Mutating a nanobody against a bacterial DUF4352 domain-containing protein

The target, a DUF4352 domain-containing protein: MLHVKLPTALALSLALAGTLALSACDDDNAPEPQQEEASTPTDGDTAGAPTADCPATSVAATTPGGATLTLEHAAAVSLEGGAAYTVYLSDFAIDAASLSMFSTPSVPETGTLFTVSVTIFNAQGELPVLEAGQVVEADRPFGELTFIVTTNEGATFDGNSAGQQGTVTLTAVGDPVCGTVEYSDNVRSLSGSFLAPTRSF

The starting nanobody (VHH): QVQLVESGGGLVQAGDSLRLSCAASGRTFSILAMGWFRQAPGKERERVASIQSYTGKIDYADSVKGRFTISRDNAKRTLYLQMNTLKPEDTAVYYCAAALVNFITYWGQGTQVTVSS

Modelled complex:
């Protein structure tokens, strides 16, 4: 059984954290000049051209609400010097440059967002840098969260992980982060590849 | 899962210093980043400072750079904000925040800082 205990839904803090809180924080990142050449609006949230090793985002999904769809948009956040990634997969465009370390992207009323969070804690509780070629499993014997999937259907959040199983394989790290995902639990599934333009913090 | 409790707020004069504390409890090793945010009356909440848990990478808002210092004591599971050379514009409710590996952000209840001229 691949089981990840999700924290109790602190959806209670959603109004403070998830929706508005970090718009003001993103103002502090405006002085970073390296984003100027990417200021031309990125069409479809892809920063680079797909390659054989990093194909365009296409992830087949089933949602807790019973929808079946293909997610064709991706963007990511990288934390901890590349030791933690959060990959967003969606049916709406996401601007990677607008991403925040303290909130998820706003989800349109009719939109679907999957969040795939990836870390590997070692036996000493350290967080090693993730590398291309790594396979990350949904459940590990050491008991730390390594691969977590959540879903928003509009404003409706679902973080259930009962019956979880699957893997994420990273084929590229940095910007973009690329890989494949094969995941299921009792309420959702993902299968496919992603190319996620990445904002690093 | 994670609980955050702020303390150290109060009423001070312009030019004074204050030190805010945020005690974290629960499953704290799952925290990837912590930060201080503030919200002044009639304004949107803004990030003041943040620190990443494992690398220790720190970032400050421009308005506080050089005056405020974020730090932590891992043994006490406590985040600090040392605020020097306080200005009336620093008046706000200050919040501690923690971003976890599961992408849920936890918030404290807030502590009031009031800086009078």
């Amino acid at each position: 059984m691949l089981h990840v205990k999700l924290p109790t839904a602190l959806a209670l803090s959603l109004a403070l954290a998830g929706t508005l809180a970090l718009s003001a924080c993103d103002d502090d990142n405006a002085p970073e000049p390296q984003q100027e050449e990417a200021s031309t609006p990125t069409d479809g949230d892809t920063a680079g051209a797909p390659t054989a090793d990093c194909p365009a985002t296409s992830v087949a999904a089933t949602t807790p609400g019973g929808a079946t769809l293909t997610l064709e948009h991706a963007a990511a956040v990288s934390l901890e010097g590349g030791a933690a990634y959060t990959v967003y997969l969606s049916d709406f465009a996401i601007d990677a440059a607008s991403l925040s370390m303290f909130s998820t992207p706003s989800v349109p009323e009719t939109g679907t967002l999957f969040t795939v969070s990836v870390t590997i804690f070692n036996a000493q509780g350290e967080l090693p840098v993730l590398e291309a070629g790594q396979v990350v499993e949904a459940d590990r014997p050491f008991g730390e969260l390594t691969f977590i999937v959540t879903t928003n259907e509009g404003a409706t959040f679902d973080g259930n992980s009962a019956g979880q199983q699957g893997t994420v394989t990273l084929t590229a790290v940095g910007d973009p982060v690329c890989g494949t995902v094969e995941y299921s639990d009792n309420v959702r599934s993902l299968s496919g590849s992603f190319l996620a333009p990445t904002r690093s913090f | 899962q994670v609980q955050l409790v702020e303390s150290g707020g109060g009423l001070v004069q312009a030019g004074d210093s204050l030190r805010l504390s945020c005690a974290a409890s629960g499953r704290t090793f799952s925290i990837l980043a912590m930060g201080w945010f503030r919200q002044a009356p009639g304004k949107e909440r803004e990030r003041v400072a943040s620190i990443q848990s494992y690398t220790g990478k720190i970032d400050y808002a421009d308005s506080v750079k050089g005056r405020f210092t974020i730090s932590r004591d891992n043994a006490k599971r406590t985040l600090y904000l040392q605020m020097n050379t306080l200005k009336p514009e620093d008046t706000a409710v200050y919040y501690c925040a923690a971003a976890l590996v599961n992408f849920i952000t936890y918030w404290g209840q807030g502590t009031q800082v009031t800086v009078s001229s």

The site combined strand residues such as T86, S117 and I148 with loops carrying E80, F102 and F121. Nanobody residues A33, F37, S50, A97, A99 and T105 surrounded target F102, CDR2 hydrogen-bonded to target E80, and CDR3 reached the strands. Below, residues belong to the nanobody unless marked as the target's, and numbering is sequential along each chain, not an antibody scheme. All structures and outcomes here were computed, not measured. Each mutant was built on the best design so far, called the template.

Relative to the starting template, R27K/A99P/F103L greatly weakened the predicted association. L103 touched more target residues than F103 had, adding T115, S117, T146 and I148 to T86, but the pose moved and A33 lost target F102. P99 still lay against that ring, and position 27 had no stable partner either way. Proline may have distorted CDR3, though it was not tested alone.

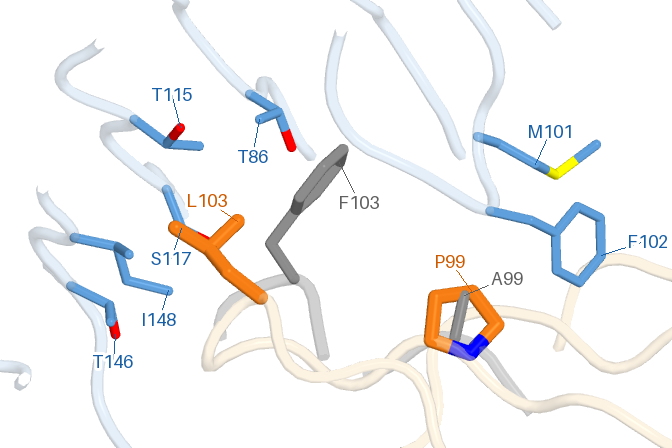
F103L and A99P, with old side chains in gray, new ones in orange and target residues, including T86, F102 and S117, in blue. Throughout, dashed lines are the polar contacts of just the one model drawn; the text goes by what most predictions agree on, which may be fewer bonds.

Next to the template, L32Y/N102F was predicted to bind far worse. L32 had rested on target L79 and N102 on target I148, and with aromatics at both positions the nanobody could not be placed reliably. Crowding is one possible reason.

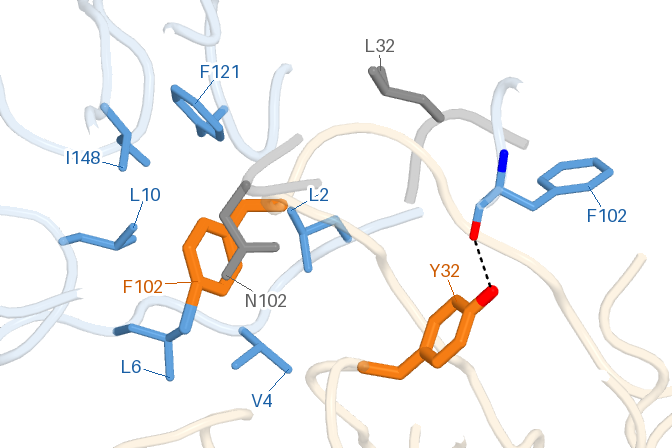
N102F and L32Y, with target residues including F102, F121 and I148.

With I58T/N102D, binding was expected to improve, and this mutant became the template. Position 58 made no lasting contact, and D102 sat against target I148 as the asparagine had. The pose adjusted and K57 gained a hydrogen bond to the backbone of target F201, so the benefit may have been indirect.

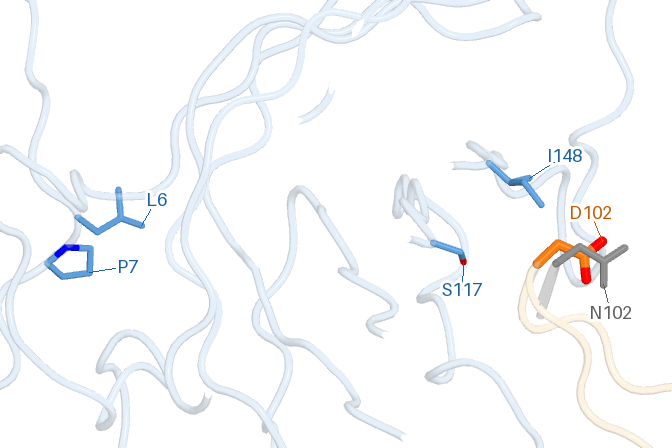
N102D, with target L6, P7, S117 and I148.

When S30N/G35I/T58S was introduced, the modelled complex was much weaker, with no dependable binding mode. Positions 30 and 58 had lacked steady partners, whereas G35 had grazed target F102. An isoleucine there plausibly took space the ring needed.

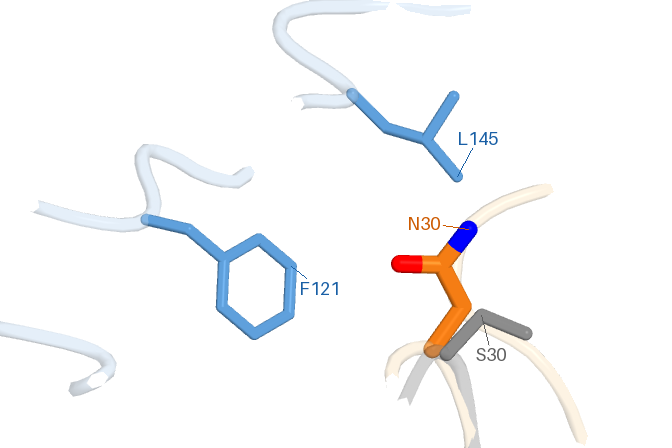
S30N overlaid on the template's pose, with target F121 and L145.

F29N/A99V came out as a predicted improvement on the template and was carried forward. Position 29 only brushed target F121, before and after. V99 kept the contact with target F102, while A33 lost its own. Valine may have filled the space beside the ring better than alanine, but the two mutations were not separated.

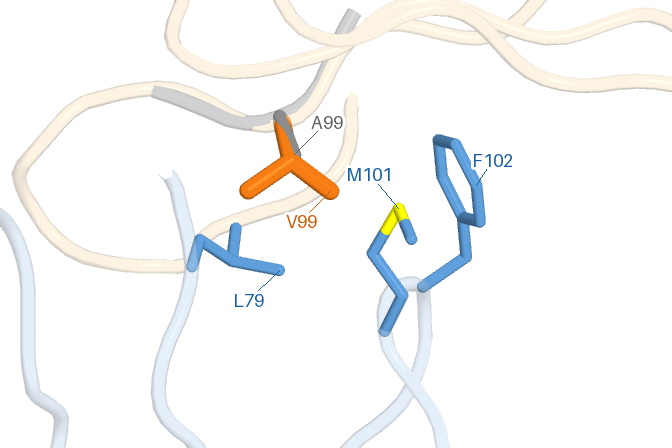
A99V, with target L79, M101 and F102.

Relative to the template, S53V/F103S/I104R strengthened the computed association, and all three mutations were kept. F103 had covered target V77, L79 and T86; serine retained the T86 contact and hydrogen-bonded to target T86 and S117. A small hydroxyl group seems a natural match for that polar patch, although the credit cannot be assigned. V53 preserved the backbone hydrogen bond to target E80, and R104 leaned on target F157 as isoleucine had. Elsewhere, Q52 picked up target M101 and L32 let go of target L79 and A84.

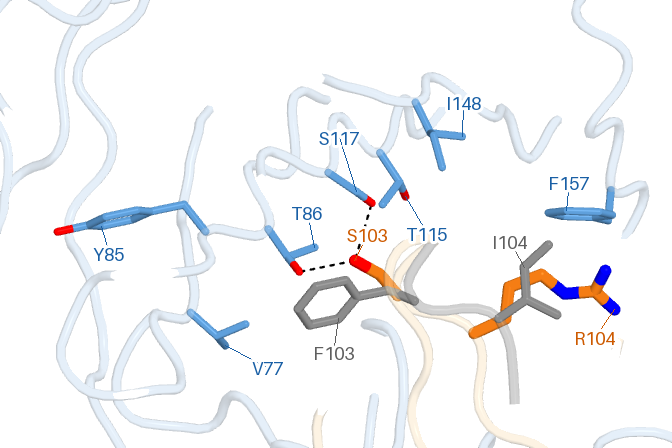
F103S and I104R, with target residues including T86, S117 and F157.

Next to this new template, S50G/Y54W/Y106S bound far worse in the prediction and had no trustworthy pose. S50 had touched target F102, Y54 had fitted against target E80, F121 and L127, and Y106 had been unengaged. Glycine may have removed support for the target's ring, or tryptophan may have been too broad for the tyrosine's slot.

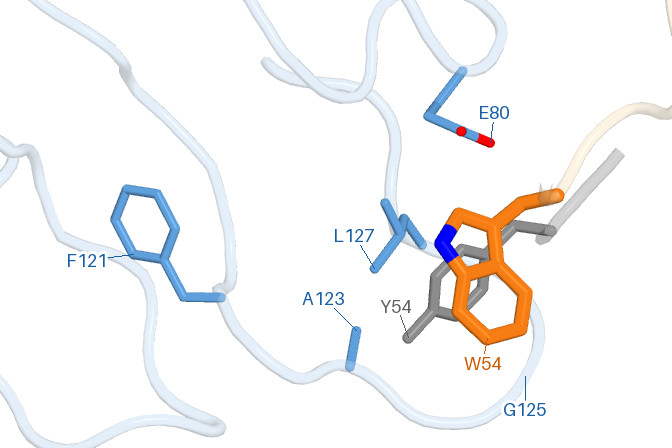
Y54W, with target residues including E80, F121 and L127.

With S103L/T105L, binding was expected to be badly compromised. The leucines still touched target T86 and F102, respectively, but the hydrogen bonds to target T86, S117 and the F102 backbone were gone. The pose moved, also costing D102 its backbone bond to target S117 and Q52 its contact with target M101. Hydrophobic contact apparently could not replace the pair of hydroxyls.

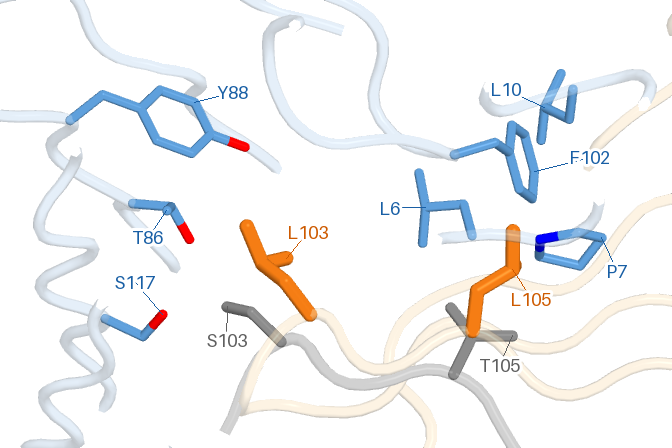
S103L and T105L, with target residues including T86, F102 and S117.

When S50M/Q52N went in, the predicted complex was far weaker and its geometry uncertain. Q52 had bridged the backbones of target E80 and F201, a span that asparagine, one carbon shorter, may not manage. Methionine could also have crowded target F102 where serine had fitted.

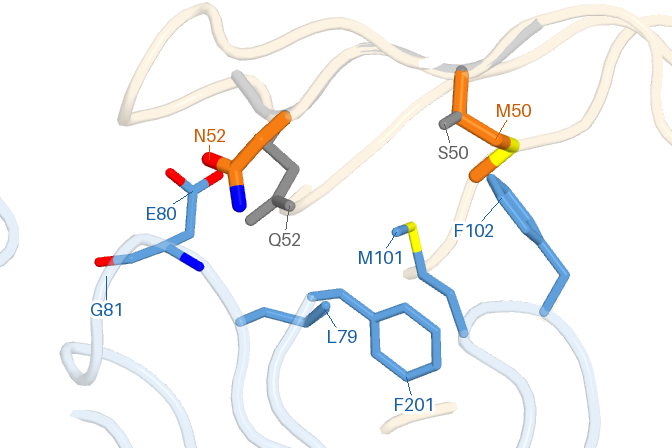
Q52N and S50M overlaid on the template's pose, with target residues including E80, F102 and F201.

R27S/G35Y/S103M was a large predicted step back from the template, with no convincing placement. R27 had only skimmed target F142, so the likelier causes were added bulk at 35, beside target F102, and removal of the serine that bonded to target T86 and S117.

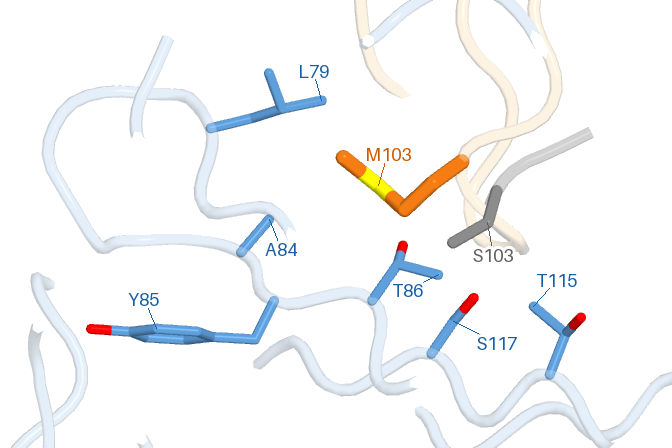
S103M, with target residues including T86, T115 and S117.

Relative to the template, A33M/V101A weakened the modelled association. M33 reached target L79 and F102 in addition to target M101, which Q52 no longer touched. A101 kept target F142 but lost target F121. Shortening the valine may have left that aromatic patch poorly covered, and methionine's extra contacts brought no net gain.

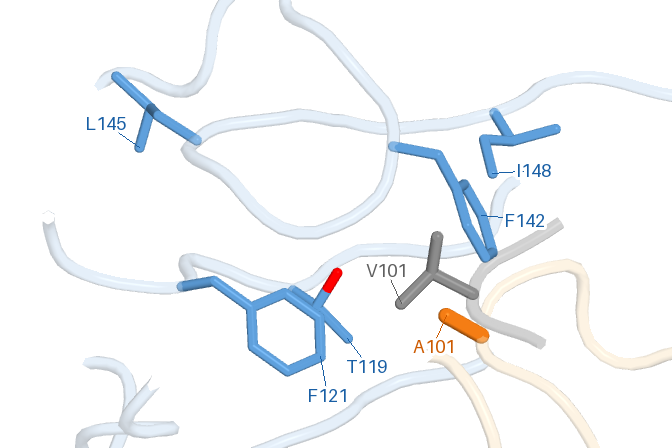
V101A, with target residues including F121 and F142.

Next to the template, Q52H/V101T was predicted to bind much worse and could not be positioned with confidence. Histidine may not reproduce glutamine's bonds to the backbones of target E80 and F201. Threonine has valine's shape but would bring a hydroxyl against target F121 and F142. Either could have been responsible.

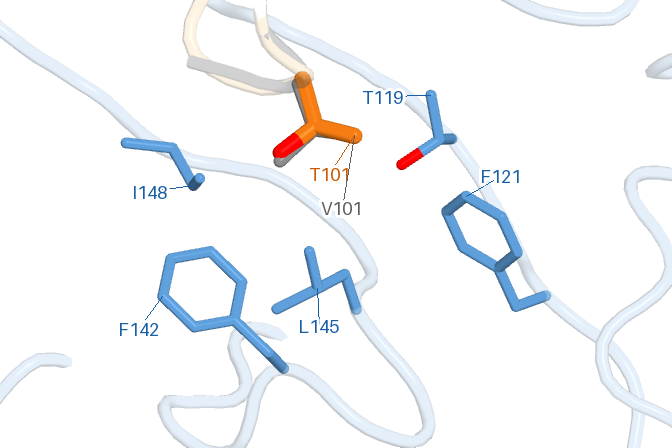
V101T overlaid on the template's pose, with target residues including F121 and F142.

With R27L/Y106K, binding was expected to be essentially untouched, and the template stayed. Position 27 lost its faint contact with target F142, and 106 remained without a stable partner. Target M101 exchanged Q52 for V99 as a neighbor. Both mutated positions appeared peripheral.

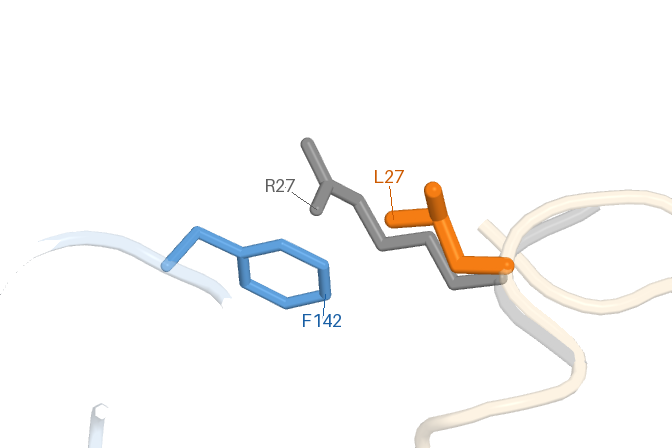
R27L, with target F142.

When S30I/D102V/T105F was introduced, the computed complex was much weaker. Position 30 stayed unengaged. V102 touched target T146, replacing the aspartate's contact with target I148 and backbone bond to target S117. F105 spread over target F102, S103 and T104 but lacked threonine's hydrogen bond. The nanobody shifted, and its S103 stopped packing against target T86, suggesting that CDR3 had been unseated.

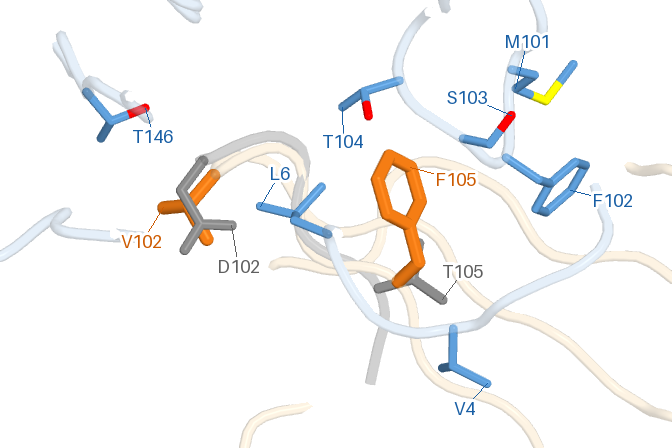
T105F and D102V, with target residues including F102, S103, T104 and T146.

S30L/L100G amounted to about no predicted change from the template and was not kept. L30 gained a contact with target L145, while position 100 had no steady contact in either form. An added hydrophobic touch did not by itself guarantee a better design.

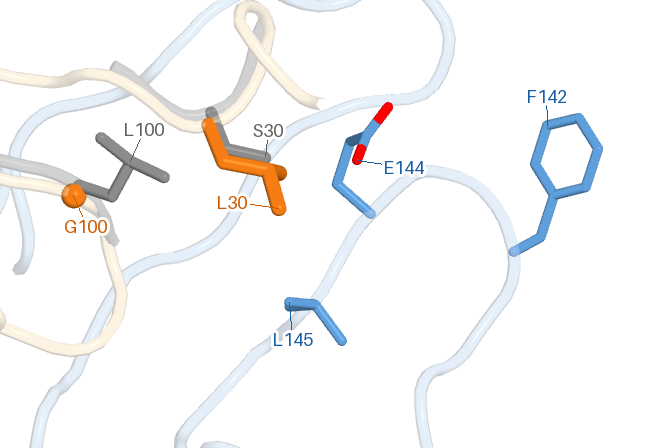
S30L and L100G, with target F142, E144 and L145.

Relative to the template, R27G/T105M weakened the predicted association. G27 gave up the glancing contact with target F142. M105 lay against target F102 and S103, but the hydrogen bond to the target's backbone disappeared and the pose moved. Since position 27 had tolerated leucine, losing T105 was the likelier cause.

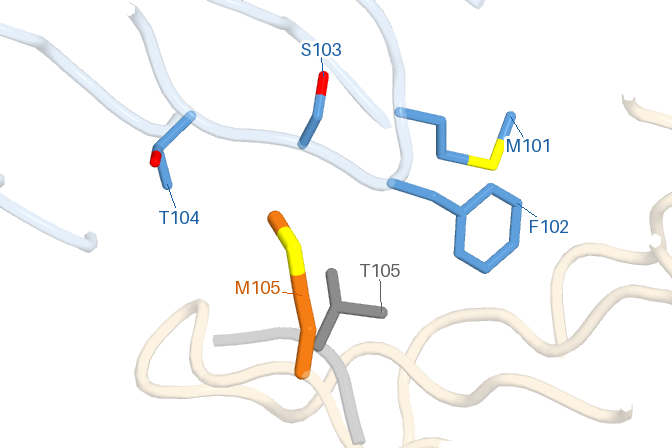
T105M, with the template overlaid on the new pose, beside target M101, F102, S103 and T104.

Next to the template, A97I/R104E was modelled as binding far worse. A97 had touched target F102, yet the larger isoleucine held no stable contact, and E104 barely reached target F157, on which arginine had rested. In the altered pose, A33 lost target M101, S103 lost its packing on target T86, and T105 lost its hydrogen bond. Bulk at 97 may have displaced the target's ring, and the charge reversal may have suited this acidic protein poorly.

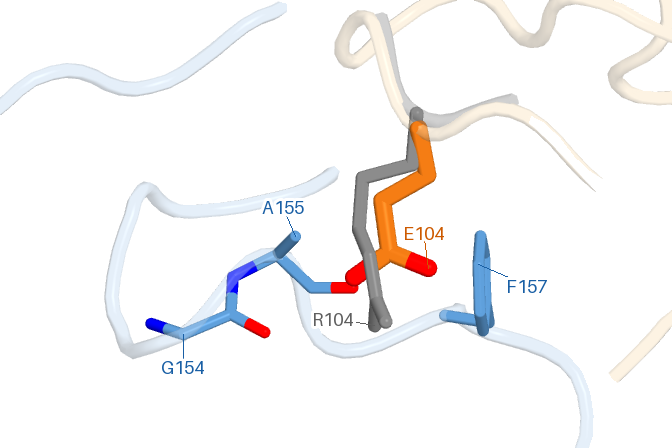
R104E, with the template overlaid on the new pose, beside target G154, A155 and F157.

The best design overall carried F29N/S53V/I58T/A99V/N102D/F103S/I104R. It was predicted to bind far better than the starting nanobody, with a confidently modelled interface.

Its sequence: QVQLVESGGGLVQAGDSLRLSCAASGRTNSILAMGWFRQAPGKERERVASIQVYTGKTDYADSVKGRFTISRDNAKRTLYLQMNTLKPEDTAVYYCAAVLVDSRTYWGQGTQVTVSS

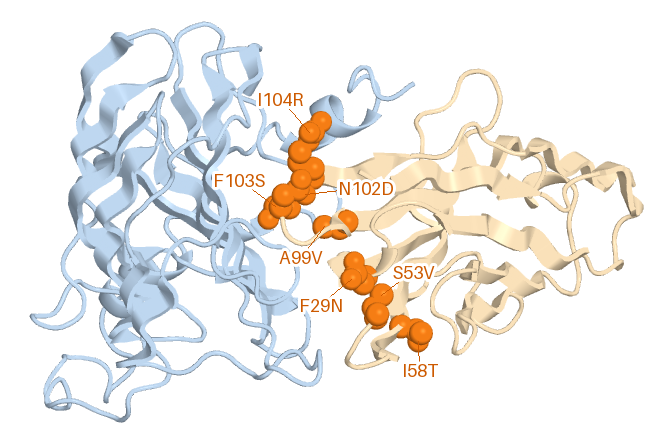
The final complex, with the target in pale blue, the nanobody in pale orange and side chains that differ from the start as orange spheres.

For this target, the predictions favored a snug pocket around its F102, built from F37, S50, A97, V99 and T105. Small residues at 35, 50 and 97 looked safest, although the mutant with glycine at 50 also fared badly. Position 105 favored threonine, which both packed and hydrogen-bonded; every mutant with a larger hydrophobic residue there lost ground.

In CDR2, they favored Q52 bridging the backbones of target E80 and F201, the backbone of residues 53 to 55 and the T55 side chain holding target E80, tyrosine at 54, and K57 against target F201. In CDR3, they favored hydrophobic valine at 101 against target F121 and F142, aspartate at 102, serine at 103 for target T86 and S117, and arginine rather than glutamate at 104 beside target F157.

Positions 27, 30, 100 and 106 each tolerated a substitution without predicted benefit. Because the mutations came in groups, all these preferences are inferences, but the predictions argued consistently against crowding the pocket for target F102 or trading interface hydrogen bonds for hydrophobic bulk.